# Mutating a nanobody against a bacterial NifU domain protein

## The starting design

The starting design was a 122-residue nanobody that sat against a mostly helical surface of its target, using all three CDR loops and part of its framework. The target was a bacterial NIF system FeS cluster assembly NifU C-terminal domain-containing protein. All structures and binding effects described here were predicted, and none was measured.

Target sequence: MSDHENLLQRVEEALDTIRPYLLADAGNVSIIEITDEKVLKIKLLGSCESCPMSIMTLKAGIEQAVKKAVPEIISVEAINITPIDDPNAVLPETLR

Starting nanobody: QVQLVETGGGLVQPGGSLRLSCTASGYTGDIYFDNWVRQAPGKGLEWLSGIFGDSGTAYYVDSVKGRFTISRDNAKNTLYLQMNSLQPDDTAVYFCARADFDDDEPTIRYYWGQGTQVTVSS

Computed backbone of the complex, before any changes:
């Protein structure tokens, strides 16, 4: 197993620790690449688009899980995060 | 159950500063992510910043980097947002919110404050 393949496997195992939280929101994550600079690029999948706080919570949770398990990774970038100021975002019912 | 109460909003002149506070009561798990989100008139929610309660690792949307600083005082269970160089387009209702990563079930529970108004006007 190459050093790169080992790194990918260890990142995938770290993502598996956060995946149950993603699946509960009908979402998931896939690896796009790990750059030579050790930046992990990911793609968020599924229905993560309706609440900007949920998207940022998941990205931050993914980054923390990956960096804890795979300290070589210096940062995580999500390629497909839509703008957070979505006009369809709604306040929780308790705030109306 | 967690209750969040924001304070510190108000009227400020352009270029001014405000510090928002969000005091939490109740119990959550060991891992939680506290956030500031705002809603300007006629617009949707805009996420601004978040911080993990245990590690203190902080995140910002690019538009507020360098002007806003998120922090926590864990002894007071209080989240802060220091806002500097405020401009009229920062006018909004500001909400704090907590994302609690439940250790027992793989779910994230979200708790919201009531919001505090920030108005930046001459």
């Amino acid at each position: 197993m190459s050093d790169h393949e080992n790194l990918l496997q260890r990142v995938e195992e770290a993502l598996d620790t956060i995946r149950p939280y993603l699946l509960a929101d009908a979402g998931n994550v896939s690896i796009i690449e790990i750059t030579d600079e050790k930046v992990l690029k990911i793609k968020l999948l599924g229905s993560c688009e309706s609440c900007p706080m949920s998207i940022m919570t998941l990205k931050a949770g993914i980054e923390q899980a990956v960096k804890k398990a795979v300290p070589e990774i210096i940062s995580v970038e999500a390629i497909n995060i839509t703008p957070i100021d979505d006009p369809n975002a709604v306040l929780p019912e308790t705030l109306r | 159950q967690v209750q969040l109460v924001e304070t510190g909003g108000g009227l400020v002149q352009p270029g001014g500063s405000l510090r928002l506070s969000c005091t939490a009561s109740g119990y959550t798990g060991d891992i939680y992510f506290d956030n500031w989100v705002r809603q300007a008139p006629g617009k949707g929610l805009e996420w601004l910043s978040g911080i993990f309660g245990d590690s203190g690792t902080a995140y910002y949307v690019d538009s507020v980097k360098g002007r806003f600083t998120i922090s926590r005082d864990n002894a007071k269970n209080t989240l802060y947002l220091q806002m500097n160089s405020l401009q009229p387009d920062d006018t909004a209702v500001y909400f704090c919110a907590r994302a609690d990563f439940d250790d027992d079930e793989p779910t994230i529970r979200y708790y919201w404050g009531q919001g505090t108004q920030v108005t930046v006007s001459s």

Residues are numbered sequentially along each chain, without an antibody numbering scheme.

The binder's Asn35, Trp47, Ala97, Tyr110 and Trp112 gathered around target Met53, while its Phe33, Ala99, Phe101 and Ile108 met target Thr57. CDR3 also reached target Ile18, Pro20 and Tyr21. CDR2 lay against target Ala60 and Gln64, with binder Tyr59 hydrogen-bonded to target Glu63.

Each mutant was made from the best design so far and compared with it. All mutations were in the binder.

## Y59L + F101S + D102L

The modelled interaction became much weaker, and the starting design was kept. No reliable pose emerged. The mutations removed Tyr59's hydrogen bond to target Glu63 and the Phe101 ring that had covered target Ile18, Tyr21 and Thr57. Either loss could have been costly.

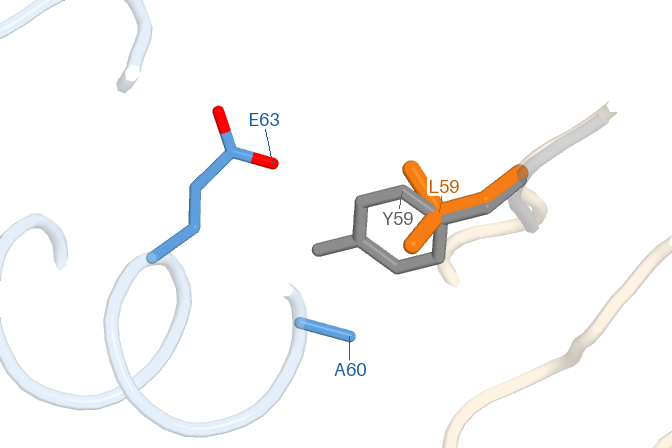
Y59L overlaid on the earlier pose near target Ala60 and Glu63, with the old side chain gray, the new one orange and target residues blue. In every panel, a dashed line is a polar contact in that particular model; the text counts only contacts that most of the models share.

## F52M + D54I + A58E

By the model, this mutant was more likely to bind, and it became the best design so far. Met52 packed against target Ala60 and Gln64 as phenylalanine had, and binder Tyr59 gained contact with target Met56. Neither Ile54 nor Glu58 touched the target consistently. Flexible methionine may have fitted the helix more comfortably, but no single mutation could be credited.

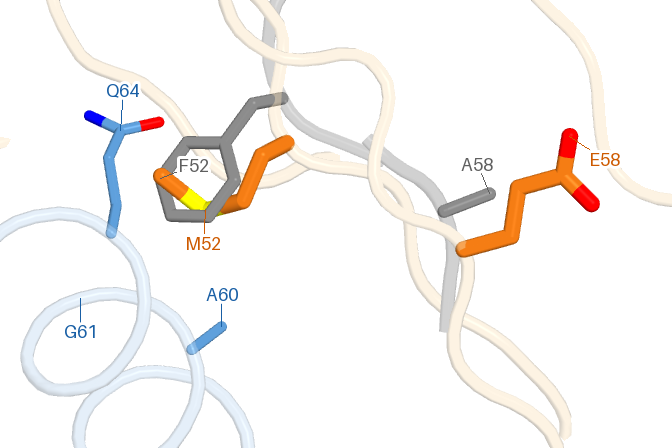
F52M and A58E, shown with target Ala60, Gly61 and Gln64.

## N35W + M52N + I108Y

Predicted binding fell sharply, and the mutant, which had no dependable pose, was set aside. Binder Asn35 had touched target Met53, and Ile108 had rested on target Tyr21 and Thr57. Large rings may have crowded both sites, while the shorter, polar Asn52 offered less packing surface than methionine.

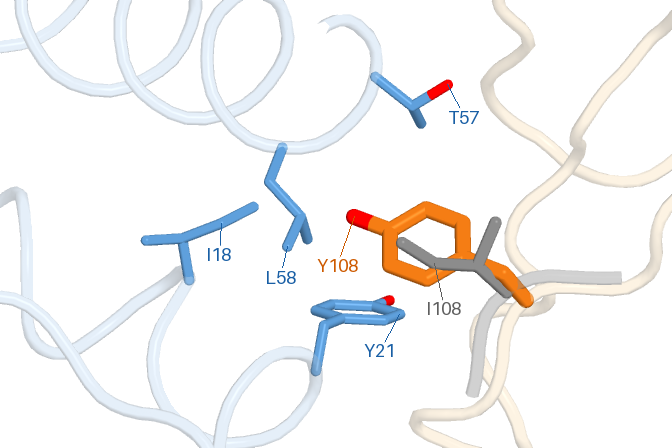
I108Y overlaid on the earlier pose, with target Ile18, Tyr21, Thr57 and Leu58.

## M52L + Y59F + T107L

This combination was far less likely to bind, by the model, and was dropped. Its placement was uncertain. Phenylalanine kept Tyr59's ring but lacked the hydroxyl for bonding to target Glu63, and branched Leu52 may have fitted target Ala60 and Gln64 less easily. Binder Thr107 had only grazed target Tyr21.

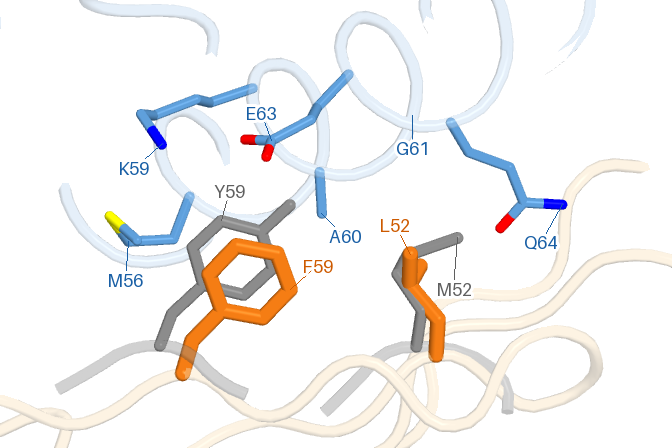
Y59F and M52L beside target Met56, Ala60, Glu63 and Gln64.

## F33L + D102E + I108L

The modelled interaction weakened greatly, so none of these was kept. No convincing pose was found. Although chemically mild, the mutations reshaped Phe33 and Ile108, both of which had leaned on target Thr57, suggesting that shape mattered there. Binder Asp102 had bonded to target Tyr21 through a backbone hydrogen bond, which glutamate could in principle retain.

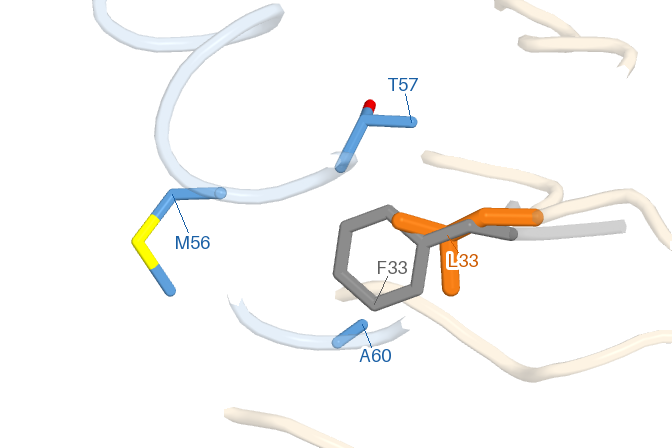
F33L beside target Met56, Thr57 and Ala60.

## F33W + A97W + F101Y

Binding became much less likely in the model, and the mutant was discarded without a settled pose. Every mutation enlarged a side chain already against the target: Phe33 on target Met56, Thr57 and Ala60, Ala97 on Met53, and Phe101 on Ile18, Tyr21, Thr57 and Gly61. Overcrowding was a plausible cause.

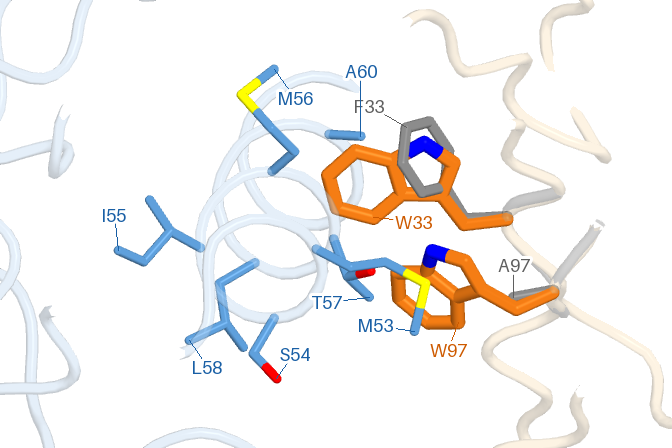
F33W and A97W overlaid on the earlier pose, near target Met53, Met56, Thr57 and Ala60.

## I31P + E105D + P106Q

The result was a far weaker modelled interaction, and the best design so far stood. The mutant could not be placed reliably. Binder Ile31 and Glu105 had only brushed the target, whereas Pro106 had rested on target Pro20. Because proline restricts the backbone, adding one to CDR1 and removing one from CDR3 may have disturbed both loops.

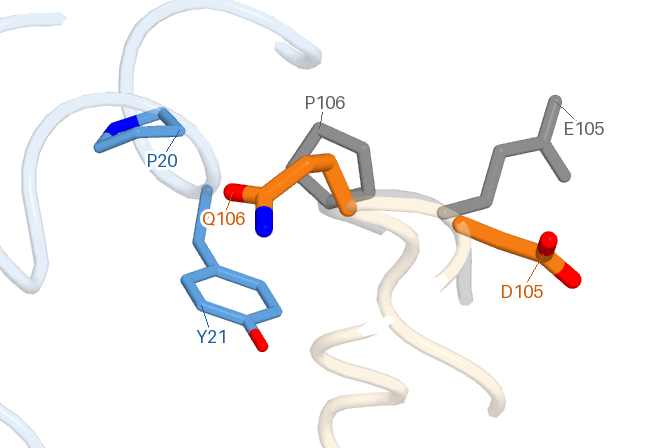
P106Q and E105D overlaid on the earlier pose, with target Pro20 and Tyr21.

## F33E + P106A + Y110H

The model made this mutant much less likely to bind, and it was not retained. Its pose was unresolved. Glu33 would have brought a charge to the largely nonpolar patch at target Met56, Thr57 and Ala60. The binder also gave up Pro106, and the smaller His110 may not have reproduced tyrosine's contacts with target Met53 and Ser54.

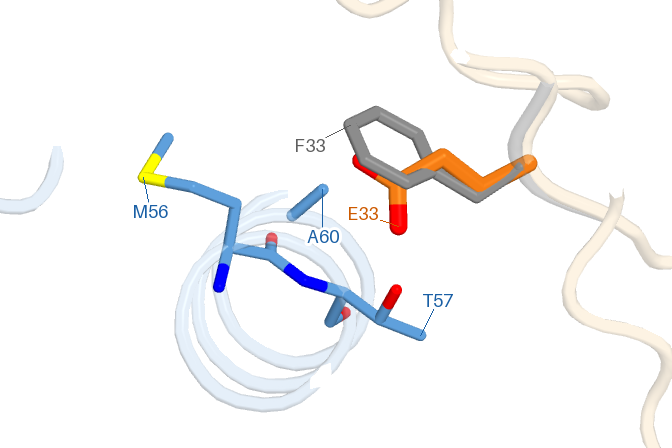
F33E overlaid on the earlier pose, with target Met56, Thr57 and Ala60.

## I31F + I54V + P106G

Predicted binding was much weaker, and the mutations were left behind. In a shifted pose, Phe31 packed against target Gln64, but Gly106 lost proline's contact with target Pro20 and only skimmed Tyr21. Binder Phe33 left target Thr57, and binder Asn35 and Trp47 left target Met53. New contacts with target Pro52, Met56 and Lys59 apparently did not compensate.

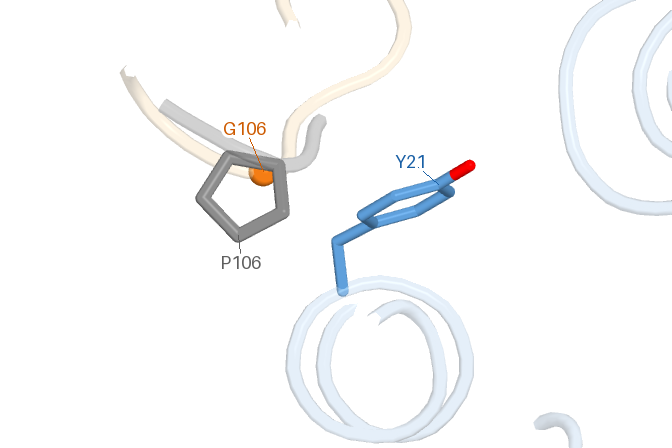
P106G near target Tyr21, with the old binder overlaid on the new pose.

## F33Y + M52I + Y110K

A large drop in predicted binding ruled this mutant out, and no trustworthy pose remained. Tyr33 added a hydroxyl where phenylalanine had met the target helix, Ile52 added branching near target Ala60, and Lys110 replaced a ring beside target Met53. Any of these might have upset the packing.

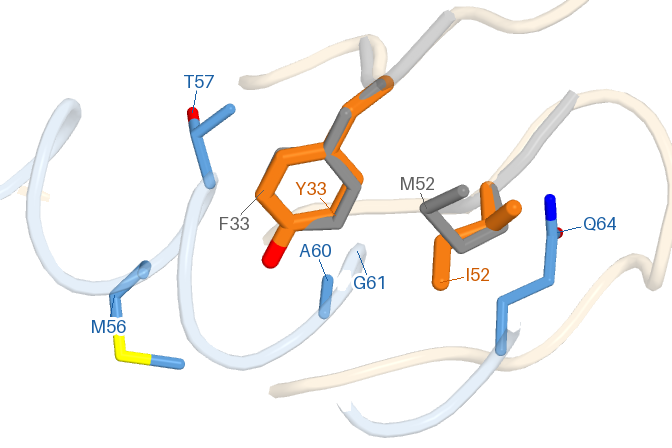
F33Y and M52I overlaid on the earlier pose, near target Met56, Thr57, Ala60 and Gln64.

## N35L + M52Y + P106V

The modelled interaction was far weaker, so the mutant was abandoned. It had no well-defined pose. The starting design had accommodated a ring at binder position 52, so bulk there seemed an incomplete explanation. Tyrosine's hydroxyl, the loss of the Asn35 amide beside target Met53, or a looser CDR3 could each have contributed.

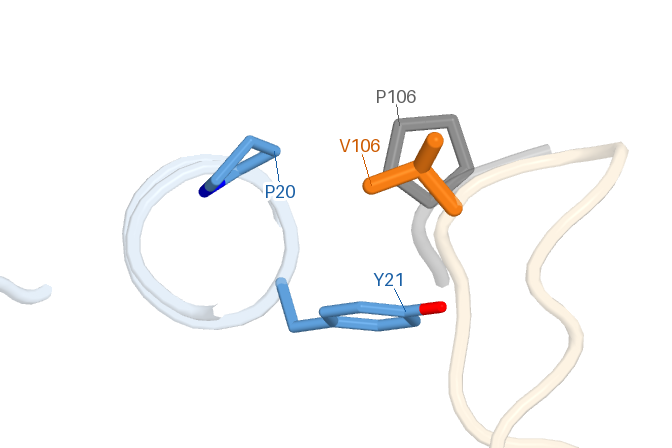
P106V beside target Pro20 and Tyr21.

## I54V + P106G + R109H

By the model, binding was far less likely, and nothing was carried forward. The pose was uncertain. Of the replaced residues, only Pro106 had made steady contact, with target Pro20. That made flexible glycine the leading suspect, although indirect effects of the other mutations remained possible.

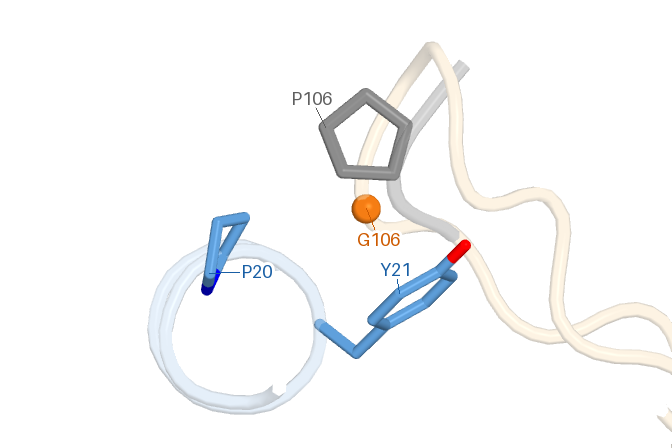
P106G overlaid on the earlier pose, with target Pro20 and Tyr21.

## S55R + Y59N + P106L

These mutations greatly weakened the modelled interaction and were rejected. No clear placement emerged. Asn59 was probably too short to cover target Met56 and Ala60 while reaching Glu63, as tyrosine had. Binder Pro106 was lost again, and Arg55 put a bulky charge where serine had lightly touched target Gln64.

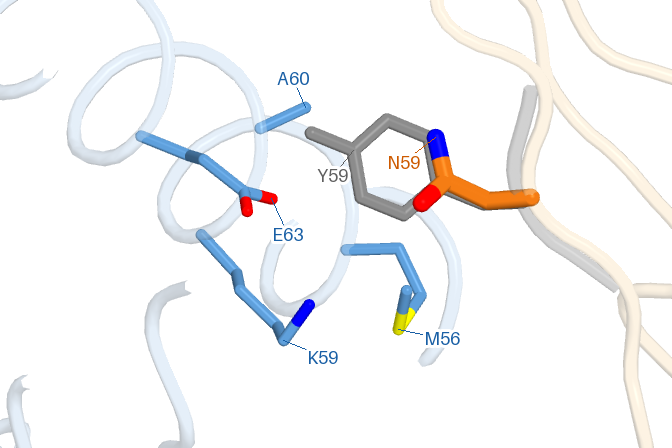
Y59N overlaid on the earlier pose, with target Met56, Lys59, Ala60 and Glu63.

## S55T + Y59S + F101Y

Predicted binding dropped steeply, leaving the best design so far unchanged. Without a reliable pose, the old contacts were the only guide. Ser59 lacked the ring that had covered target Met56 and Ala60, and Tyr101's hydroxyl may have found little room near target Ile18 and Gly61.

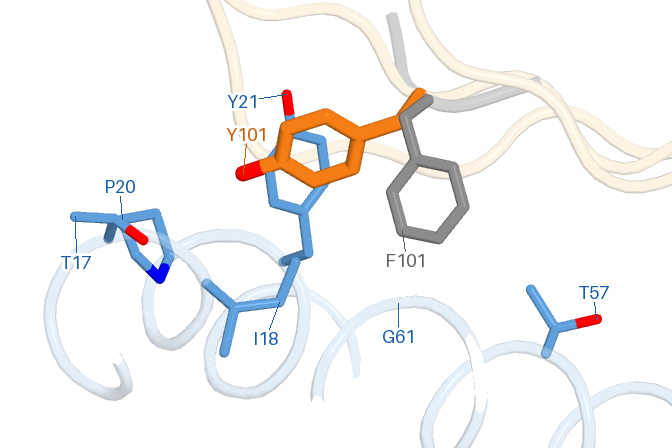
F101Y overlaid on the earlier pose, near target Ile18, Tyr21, Thr57 and Gly61.

## F33W + N35E + I108T

This mutant was much less likely to bind in the model and went no further. Its position on the target was unclear. Trp33 added bulk, Glu35 would have placed a charge beside target Met53, and Thr108 offered less nonpolar surface to target Tyr21 and Thr57. Each plausibly harmed the central packing.

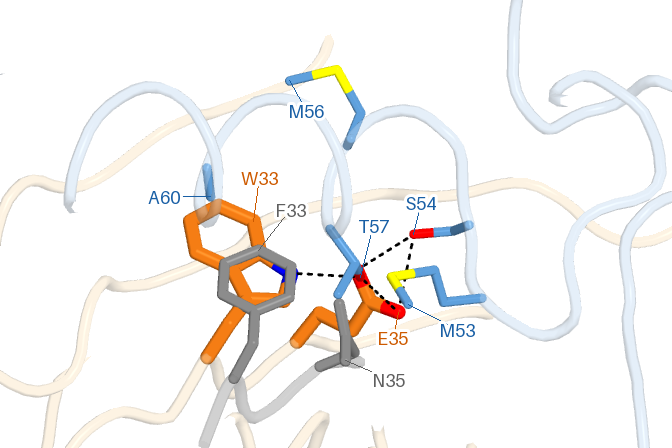
F33W and N35E beside target Met53, Met56, Thr57 and Ala60.

## Y32F + S55D + D104E

The modelled interaction was essentially unchanged, and the mutations were not adopted. The pose shifted: Asp55 formed a salt bridge with target Lys67, Phe32 made a backbone hydrogen bond to target Gln64, and binder Asp30 paired with target Lys68. Meanwhile, binder Tyr59, Ala97 and Tyr110 lost their respective contacts with target Ala60, Met53 and Ser54. Gains and losses appeared to cancel.

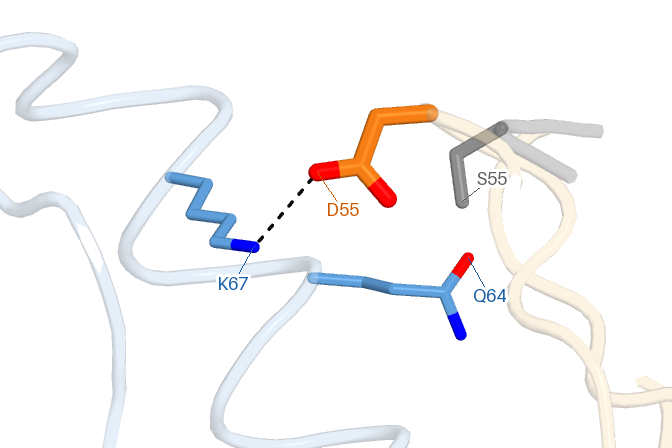
S55D beside target Gln64 and Lys67.

## D30S + G53N + R109E

The modelled interaction grew stronger, and these mutations joined F52M + D54I + A58E in the best design so far. None of the newly mutated positions touched the target steadily, before or after. Binder Ile54 now packed against target Gln64, but the contacts otherwise left the gain unexplained. A change in loop shape or charge distribution was possible.

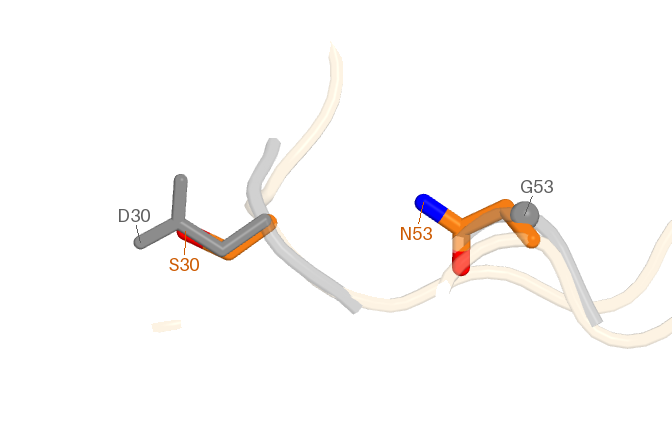
D30S and G53N, with no target residue close enough to be drawn.

## P106G + T107S + Y110K

Against the updated design, this mutant was far less likely to bind, by the model, and was dropped. Gly106 only brushed target Pro20 and Tyr21, where proline had packed, and the hydrogen bond to Tyr21 passed from binder Asp102 to Asp103. Lys110 still touched target Met53 and bonded to Ser54, a bond Tyr110 no longer made. That apparently could not offset losing the proline or the aromatic ring.

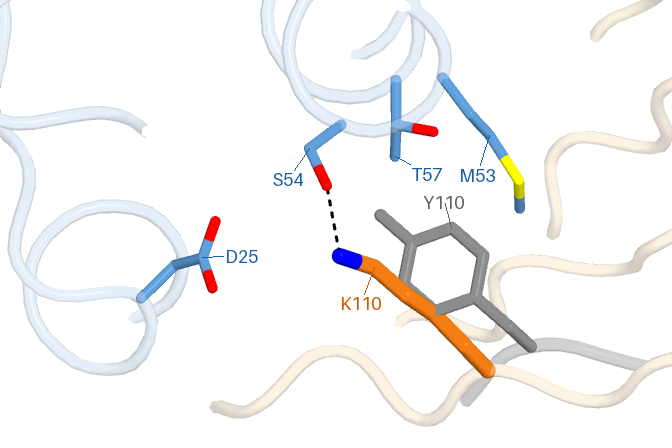
Y110K with target Asp25, Met53, Ser54 and Thr57.

## A97L + T107V + I108L

The modelled interaction became much weaker, and the mutations were not kept. Leu97 still touched target Met53, but binder Trp112 no longer did, perhaps displaced by the larger side chain. Leu108 kept target Thr57 while trading Tyr21 for Leu58. Val107, like threonine, made only glancing contact with target Tyr21.

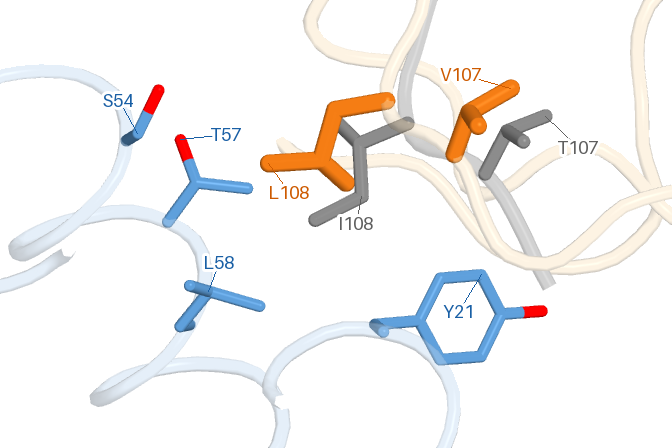
I108L and T107V with target Tyr21, Ser54, Thr57 and Leu58.

## The final design

The best design overall carried D30S + F52M + G53N + D54I + A58E + R109E. By the model, it was far more likely to bind than the starting design, although its interface was predicted with only moderate confidence.

Final nanobody: QVQLVETGGGLVQPGGSLRLSCTASGYTGSIYFDNWVRQAPGKGLEWLSGIMNISGTEYYVDSVKGRFTISRDNAKNTLYLQMNSLQPDDTAVYFCARADFDDDEPTIEYYWGQGTQVTVSS

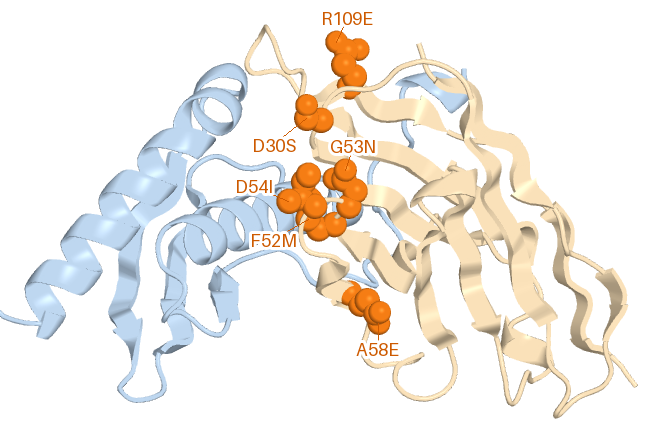
The final complex, with the target pale blue, the binder pale orange and side chains that differ from the start as orange spheres.

## What this target wants from a binder

The predictions favored preserving close packing around target Met53 and Thr57. At Met53, that meant the binder's aromatic Trp47, Tyr110 and Trp112, with a compact, neutral Asn35 and a small Ala97. At Thr57, it meant unsubstituted rings at binder Phe33 and Phe101, a small Ala99 and the branched shape of Ile108.

On the flanks, the predictions favored a rigid binder Pro106 against target Pro20 and Tyr21, a backbone hydrogen bond linking binder Asp102 to Tyr21, and a flexible binder Met52 against target Ala60 and Gln64. Binder Tyr59 supplied both a ring for target Met56 and Ala60 and a hydroxyl for Glu63.

The predictions disfavored adding bulk or charge at the center, exchanging Ile108 even for leucine, and replacing Phe33, Tyr59, Phe101 or Pro106. Gains came from combinations that changed CDR2 and residues outside the interface while leaving the central side chains alone. Because mutations always came in groups, each single-position preference remains an inference.